Side-chain substitutions in a minibinder against a cyclic nucleotide-binding domain-containing protein

The target, a cyclic nucleotide-binding domain-containing protein from Bacteroidota: MFQVFEDYLQQWVDISKEDMDRIGAASVEKKLRKWQSLLHDGEVWKMNCFITSGCFRLYRFSPDGTDHTLRFGVENWWISDQESYNHDRPSECNIEALTASTVILWPKLKWEELLHTIPALKLFQDQLFARSLEMSNRRIYSLISGSAEERYLEFQKTYPNVFNQVPLHMVASYLGISRETLSRVRASFTKK

The starting binder, 64 residues long: SEEAKEKMRKKIRGFYPFLKENVPELYEPFEKAIENYSLTDLFFIYEEFKKIKFDFEFYEKFNN

The predicted pose of the binder on its target:
Amino acid sequence: MFQVFEDYLQQWVDISKEDMDRIGAASVEKKLRKWQSLLHDGEVWKMNCFITSGCFRLYRFSPDGTDHTLRFGVENWWISDQESYNHDRPSECNIEALTASTVILWPKLKWEELLHTIPALKLFQDQLFARSLEMSNRRIYSLISGSAEERYLEFQKTYPNVFNQVPLHMVASYLGISRETLSRVRASFTKK
Amino acid sequence: SEEAKEKMRKKIRGFYPFLKENVPELYEPFEKAIENYSLTDLFFIYEEFKKIKFDFEFYEKFNN
Repeated sequence: MFQVFEDYLQQWVDISKEDMDRIGAASVEKKLRKWQSLLHDGEVWKMNCFITSGCFRLYRFSPDGTDHTLRFGVENWWISDQESYNHDRPSECNIEALTASTVILWPKLKWEELLHTIPALKLFQDQLFARSLEMSNRRIYSLISGSAEERYLEFQKTYPNVFNQVPLHMVASYLGISRETLSRVRASFTKK
Repeated sequence: SEEAKEKMRKKIRGFYPFLKENVPELYEPFEKAIENYSLTDLFFIYEEFKKIKFDFEFYEKFNN
């Protein structure tokens, strides 16, 4: 499974074998069953987590107990609660596997040491940040435009393979639309 | 409710100084539209603005 990460990282930056070995030596592999939690709310998130296979979601509850899906994570993505990570505060979020999944984990302190000592990894992190900002801009813009069709199209661009792996209500939750609306919109695109 | 929307709008407006300085292209169209969002949309906008801010915070830690 580390080979998945190695292939991924080499697409972004040139990394020496020596530096790649250092990155790998600091990591731990973890397998999760479907519905197994990686983070429960109330815990502090102190890991850098790369998904090598499977599907995850980041979600939280509102005070009335309603479940809100904030993000999905798929193969070759990172998943985090960045507020908890940055400030060492209990998370209000949960991370759960939606399929049988495998991740690679780096403790916060080990990852930050690697960033300080491996310039190519720092360059990668800068590129990842720019990509993350672009994705957030597109999501907020789709919320501004307001149509269910536009929100679904942006979702498909961001997550081309998630729909077939997750319950419909989680996708509807992520898009901020009803399940009925999502089903109707999806049917209109898949039949054409 | 309108009261719940206004509480969420207040939280979102707390990000305006950050957005104006760091992500003005997001601030300008959003500021014009904030009165028209549903409560559900306001919730997701707030969560996404938090993500952007904390991603910037991490980025800046390693660029000083």

The site is mostly helical. Target F129, L133, I140, L143 and I144 offer a hydrophobic track, a strand region contributes R60, H68, L70 and R71, and Q82, E83, N86 and H87 form a polar patch. The binder meets these mainly through its third helix. All structures and effects described here come from computational prediction, not measurement. Each candidate is compared with its parent, the best design up to that point.

The first candidate, F43Y, is predicted to bind about as well as the parent. In the binder's third helix, F43 rests against target R60, H68 and L70. Tyrosine adds a hydroxyl, keeps H68 and exchanges the others for target S62, apparently an even trade. The parent stays.

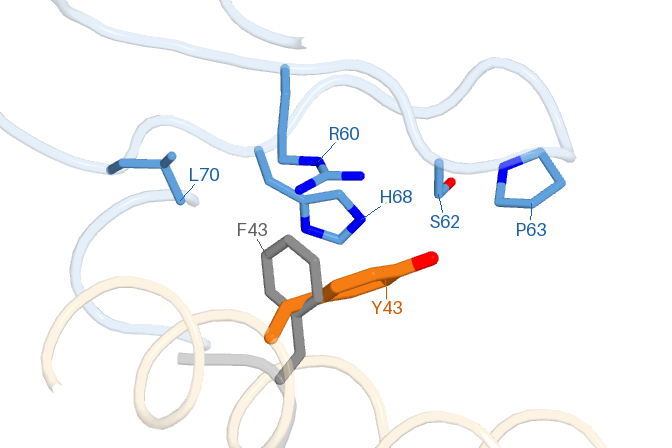
Binder F43Y, with the old side chain in gray, the new one in orange, and target R60, S62, H68 and L70 in blue. The close-ups each come from a single predicted structure, whose polar contacts are dashed; the discussion ignores those that don't recur across predictions.

E48Q sends predicted affinity sharply down. Binder E48, midway along the third helix, forms salt bridges with target R71 and R139, hydrogen bonds to S136 and lies against I140. Glutamine is similar in size but uncharged, and instead hydrogen bonds to target R139 and touches L143. Disruption of this polar network probably explains the loss, and E48 is retained.

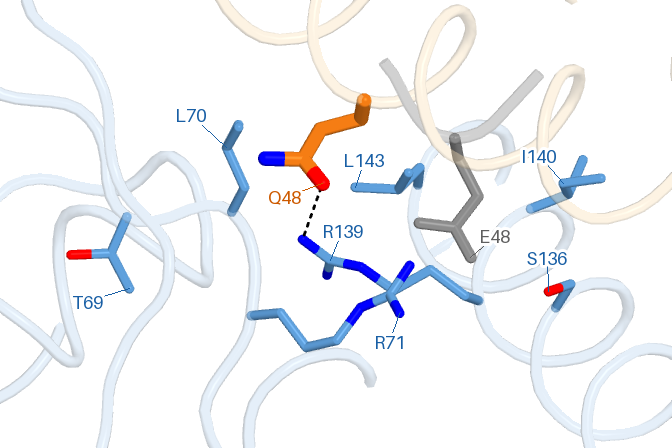
Binder E48Q among target R71, S136, R139, I140 and L143.

Following E57I, predicted affinity decreases relative to the parent. Binder E57, farther along the same helix, hydrogen bonds to target N86 and H87. Isoleucine's side chain cannot make such bonds and only grazes N86, so it seems a poor match for this polar patch. The substitution is dropped.

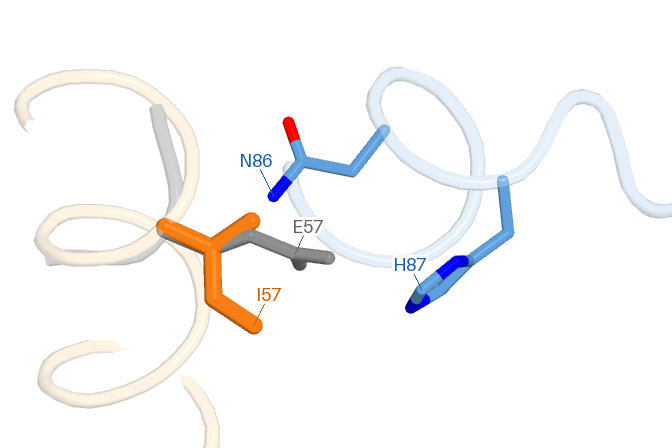
Binder E57I beside target N86 and H87.

After F54A, the binder is expected to gain affinity over the parent. The third-helix phenylalanine presses against target Q82, E83 and H87. Alanine still reaches Q82 and E83 and keeps the backbone hydrogen bond to target N86, although binder E57 loses its own bond to N86. A bulky nonpolar ring may be awkward among these polar groups. This candidate becomes the parent.

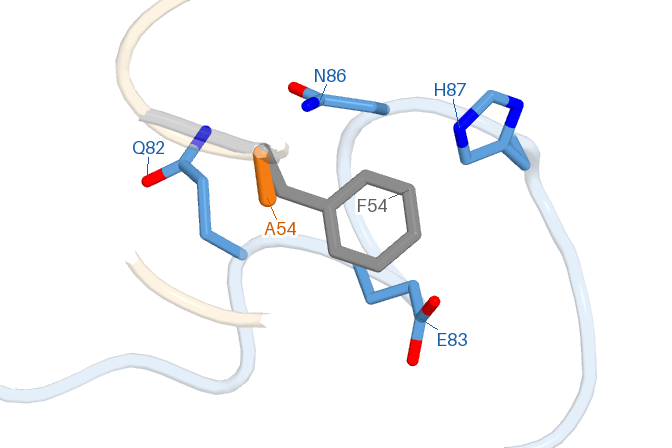
Binder F54A with target Q82, E83, N86 and H87.

Against the new parent, F43Y/K51D is predicted to be weaker. Binder K51, in the third helix, lies along target R71. Aspartate forms a salt bridge with that arginine but also sits near the like charge of target D81, while binder Y43 again trades target L70 for S62. Since F43Y alone changes little on the earlier parent, suspicion falls on K51D, where repulsion may outweigh the new attraction. Neither is kept.

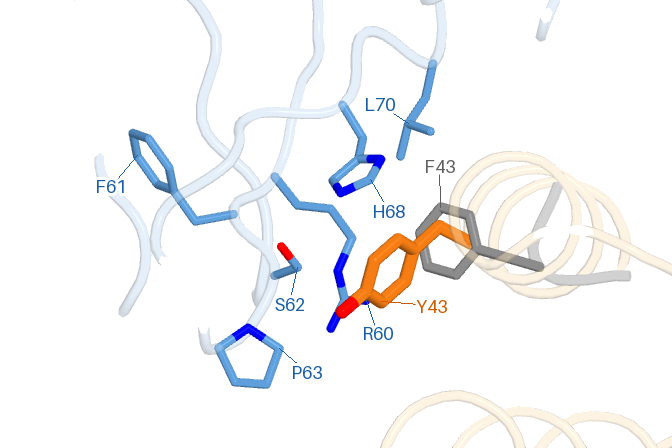
The binder's F43Y from F43Y/K51D, near target R60, S62, H68 and L70.

With F30I, predicted affinity goes up. This second-helix position touches target I144 with either side chain. Elsewhere, binder E48 settles against target S136 and loses its salt bridge to R71. The smaller, branched residue may let the helices seat differently, but the contacts do not clearly explain the gain. F30I is carried forward with F54A.

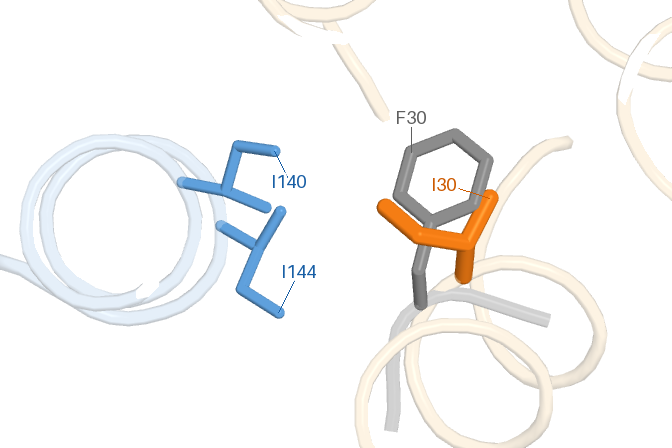
Binder F30I next to target I140 and I144.

Modelled affinity is maintained following F62W. Near the end of the binder's third helix, both rings contact target E112, L115, H116 and K122, and the tryptophan version also shows a backbone hydrogen bond to K122. The surface seems to accommodate a larger ring without rewarding it, so the parent is unchanged.

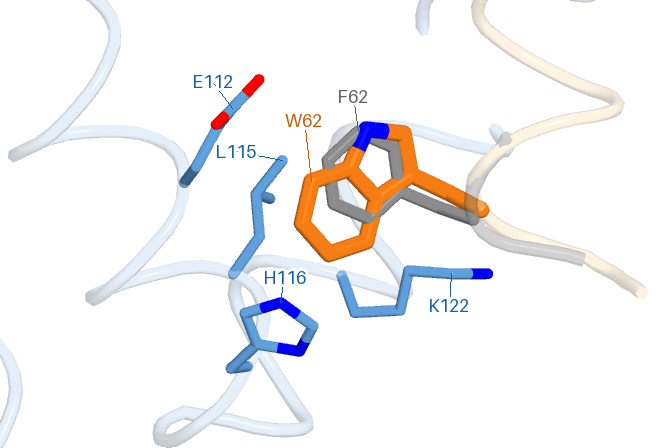
Binder F62W against target E112, L115, H116 and K122.

After E47Q, the binder is expected to match the parent in affinity. Binder E47, in the third helix, pairs with target R60 and leans on L70. Glutamine keeps only the L70 contact, while binder K50 gains a salt bridge to target E92. Either that compensates or the R60 pairing contributes little. E47 stays, but notice how differently the same substitution plays out at neighbouring position 48.

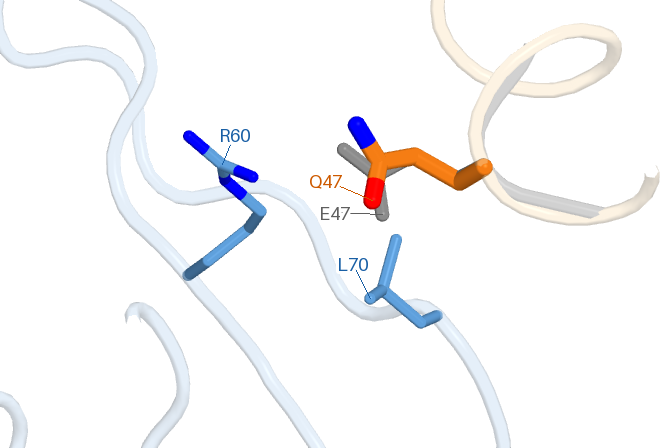
Binder E47Q beside target R60 and L70.

D55N and the parent come out equivalent in predicted binding. This third-helix residue sits against target F129 in both forms. Asparagine adds a hydrogen bond to target S132, while binder K51 now lies near the like charge of target R71. An added hydrogen bond need not bring a net benefit, and the substitution is not adopted.

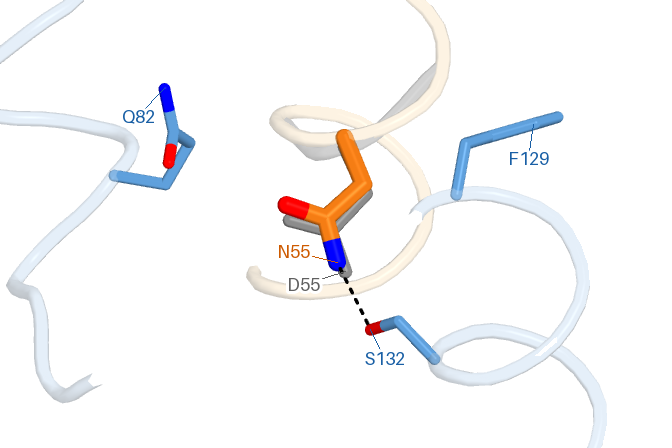
Binder D55N with target Q82, F129 and S132.

For F44L/F62L, predicted affinity stays flat. Both third-helix rings give way to a smaller hydrophobe. Binder L44 keeps target L143 but lets go of H68, L70 and S173, and binder L62 keeps target L115 and K122 but not E112 or H116. New contacts, from binder P29 to target I144 and binder T40 to target G176, may offset this. The parent stands.

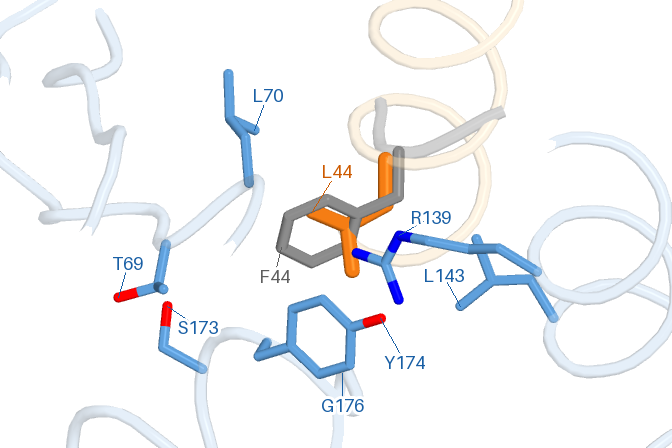
The binder's F44L from F44L/F62L, near target L70, L143, S173 and G176.

Following K51M/Y59S, computed affinity falls below the parent's. Methionine at binder position 51 touches target L70 as well as R71, but gives up the hydrogen bond that lysine makes to target S136 in this parent. Two turns along the helix, binder Y59 covers target D126 and F129, whereas serine reaches only F129. Either loss could be responsible, and the pair is discarded.

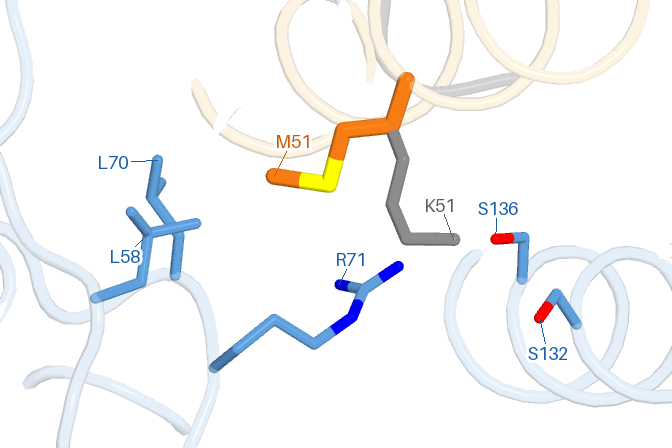
The binder's K51M from K51M/Y59S, with target L70, R71, S132 and S136.

After F44L alone, expected affinity is on a par with the parent's. Leucine again holds only target L143, and binder T40 again picks up target G176. The ring's wider reach therefore looks dispensable, and comparison with F44L/F62L suggests that leucine at position 62 costs little too. The parent keeps F44.

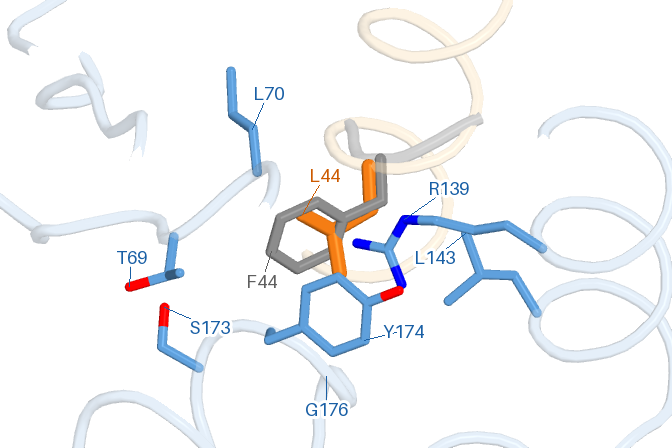
Binder F44L among target L70, R139, L143, S173 and G176.

Y16F is predicted to be equivalent to the parent in binding. The position lies in the binder's first helix and makes no persistent contact with the target in either form, which probably explains why removing the hydroxyl matters so little. Binder I45 loses touch with target L143 without evident cost. The substitution is left behind.

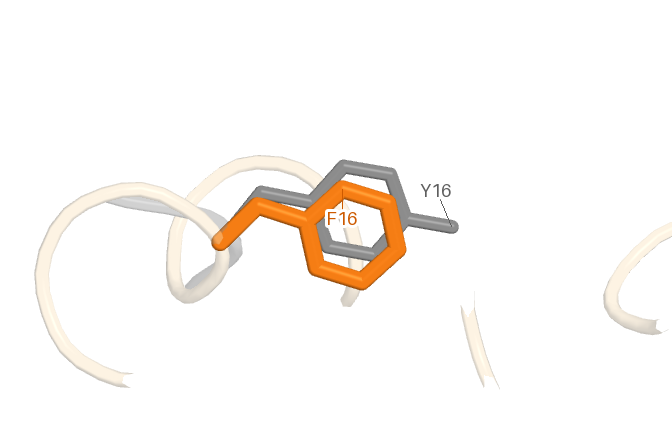
Binder Y16F, with no target residue near enough to be drawn.

With F44H/E47W, predicted affinity holds level. Histidine at binder position 44 keeps target L143, gives up H68 and L70, and hydrogen bonds to target R139 and the backbone of S173. Tryptophan at 47 replaces the salt bridge to target R60 with packing across R60, L70, E92 and C93. One position becomes more polar and the other less, and their separate effects are unresolved. The parent remains.

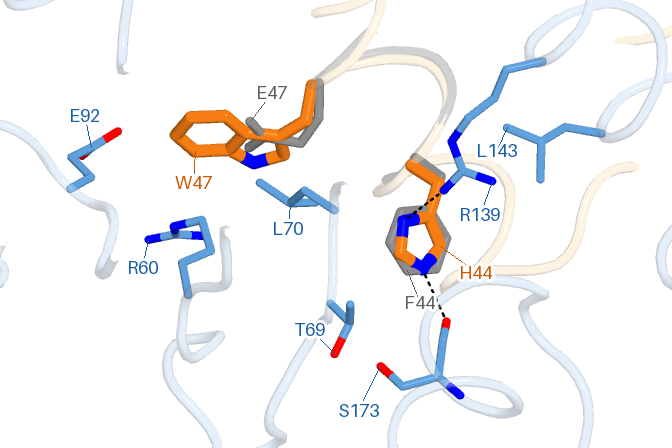
Binder F44H/E47W with target R60, L70, E92, R139, L143 and S173.

Predicted affinity increases following Y37L/F49L. Binder position 37, in the loop before the third helix, still touches target I144, and position 49, within that helix, still touches target I140. The new contacts come from the second helix, where binder I30 reaches target I140 and binder A33 reaches target I144. Smaller side chains may let that helix close onto the hydrophobic track, though neither substitution can be credited alone. Both pass into the new parent.

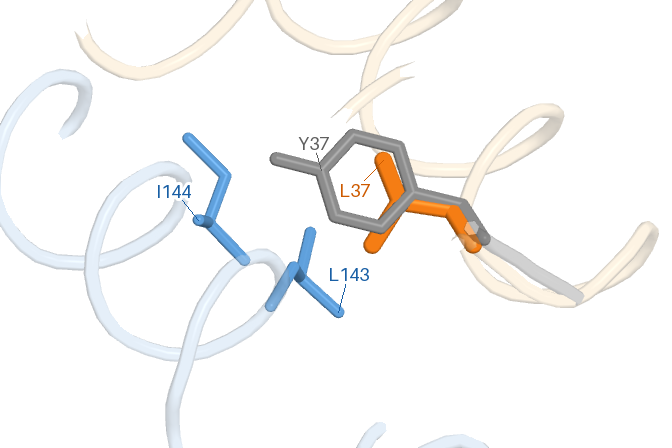
The binder's Y37L from Y37L/F49L, beside target L143 and I144.

After E47V, the binder is expected to show about the same affinity as this parent. Valine keeps the contact with target L70 and loses the salt bridge to R60, as glutamine does, strengthening the inference that this bridge is optional. Binder E48 also loses its bridge to target R139 without clear penalty, so salt bridges alone may not explain the E48Q result. E47V is not taken up.

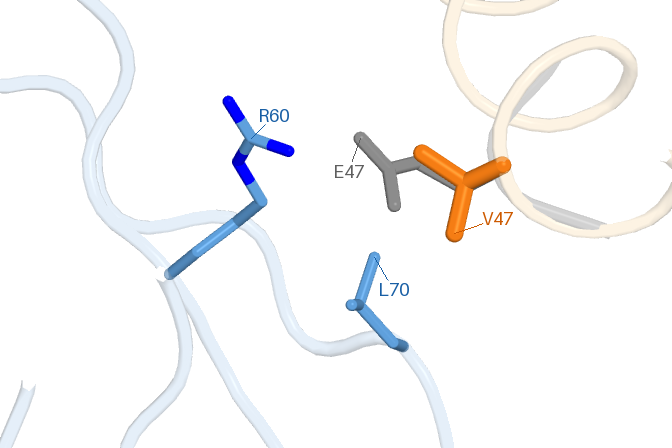
Binder E47V near target R60 and L70.

The best design overall carries F30I/Y37L/F49L/F54A. It is predicted to bind far better than the start, and its interface is modelled with confidence.

Its sequence: SEEAKEKMRKKIRGFYPFLKENVPELYEPIEKAIENLSLTDLFFIYEELKKIKADFEFYEKFNN

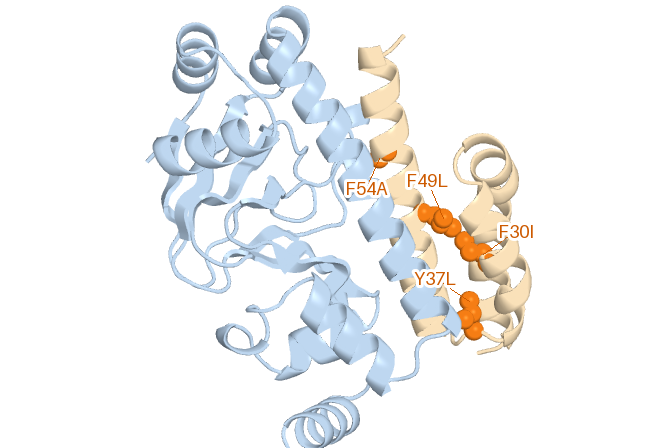
The whole final complex, with the target in pale blue, the binder in pale orange and the side chains that differ from the start as orange spheres.

For this target, the predictions favor a long helix that combines hydrophobic packing with well-placed polar groups. Binder I45, L49, I52, F56 and Y59 follow the target's track from L143 to F129, while binder F58 and F62 reach target L115 and binder D41 pairs with target R151, though several of these positions are never varied. The clearest preference is for glutamate at binder position 48, facing target S136 and R139, followed by glutamate over isoleucine at 57, facing target H87. Binder K51 and Y59 are prudent to keep, although that evidence comes from paired substitutions.

The predictions also favor modest size in particular places: alanine at binder position 54, against the polar patch, and aliphatic side chains at 30 and, as a pair, at 37 and 49, around target I140 and I144. Binder positions 43, 44, 47 and 62 tolerate several alternatives without clear gain. The things to avoid are neutralizing E48, placing bulky hydrophobes against target N86 and H87, crowding target I140 and I144 with aromatic rings and, more tentatively, bringing an acid close to target D81.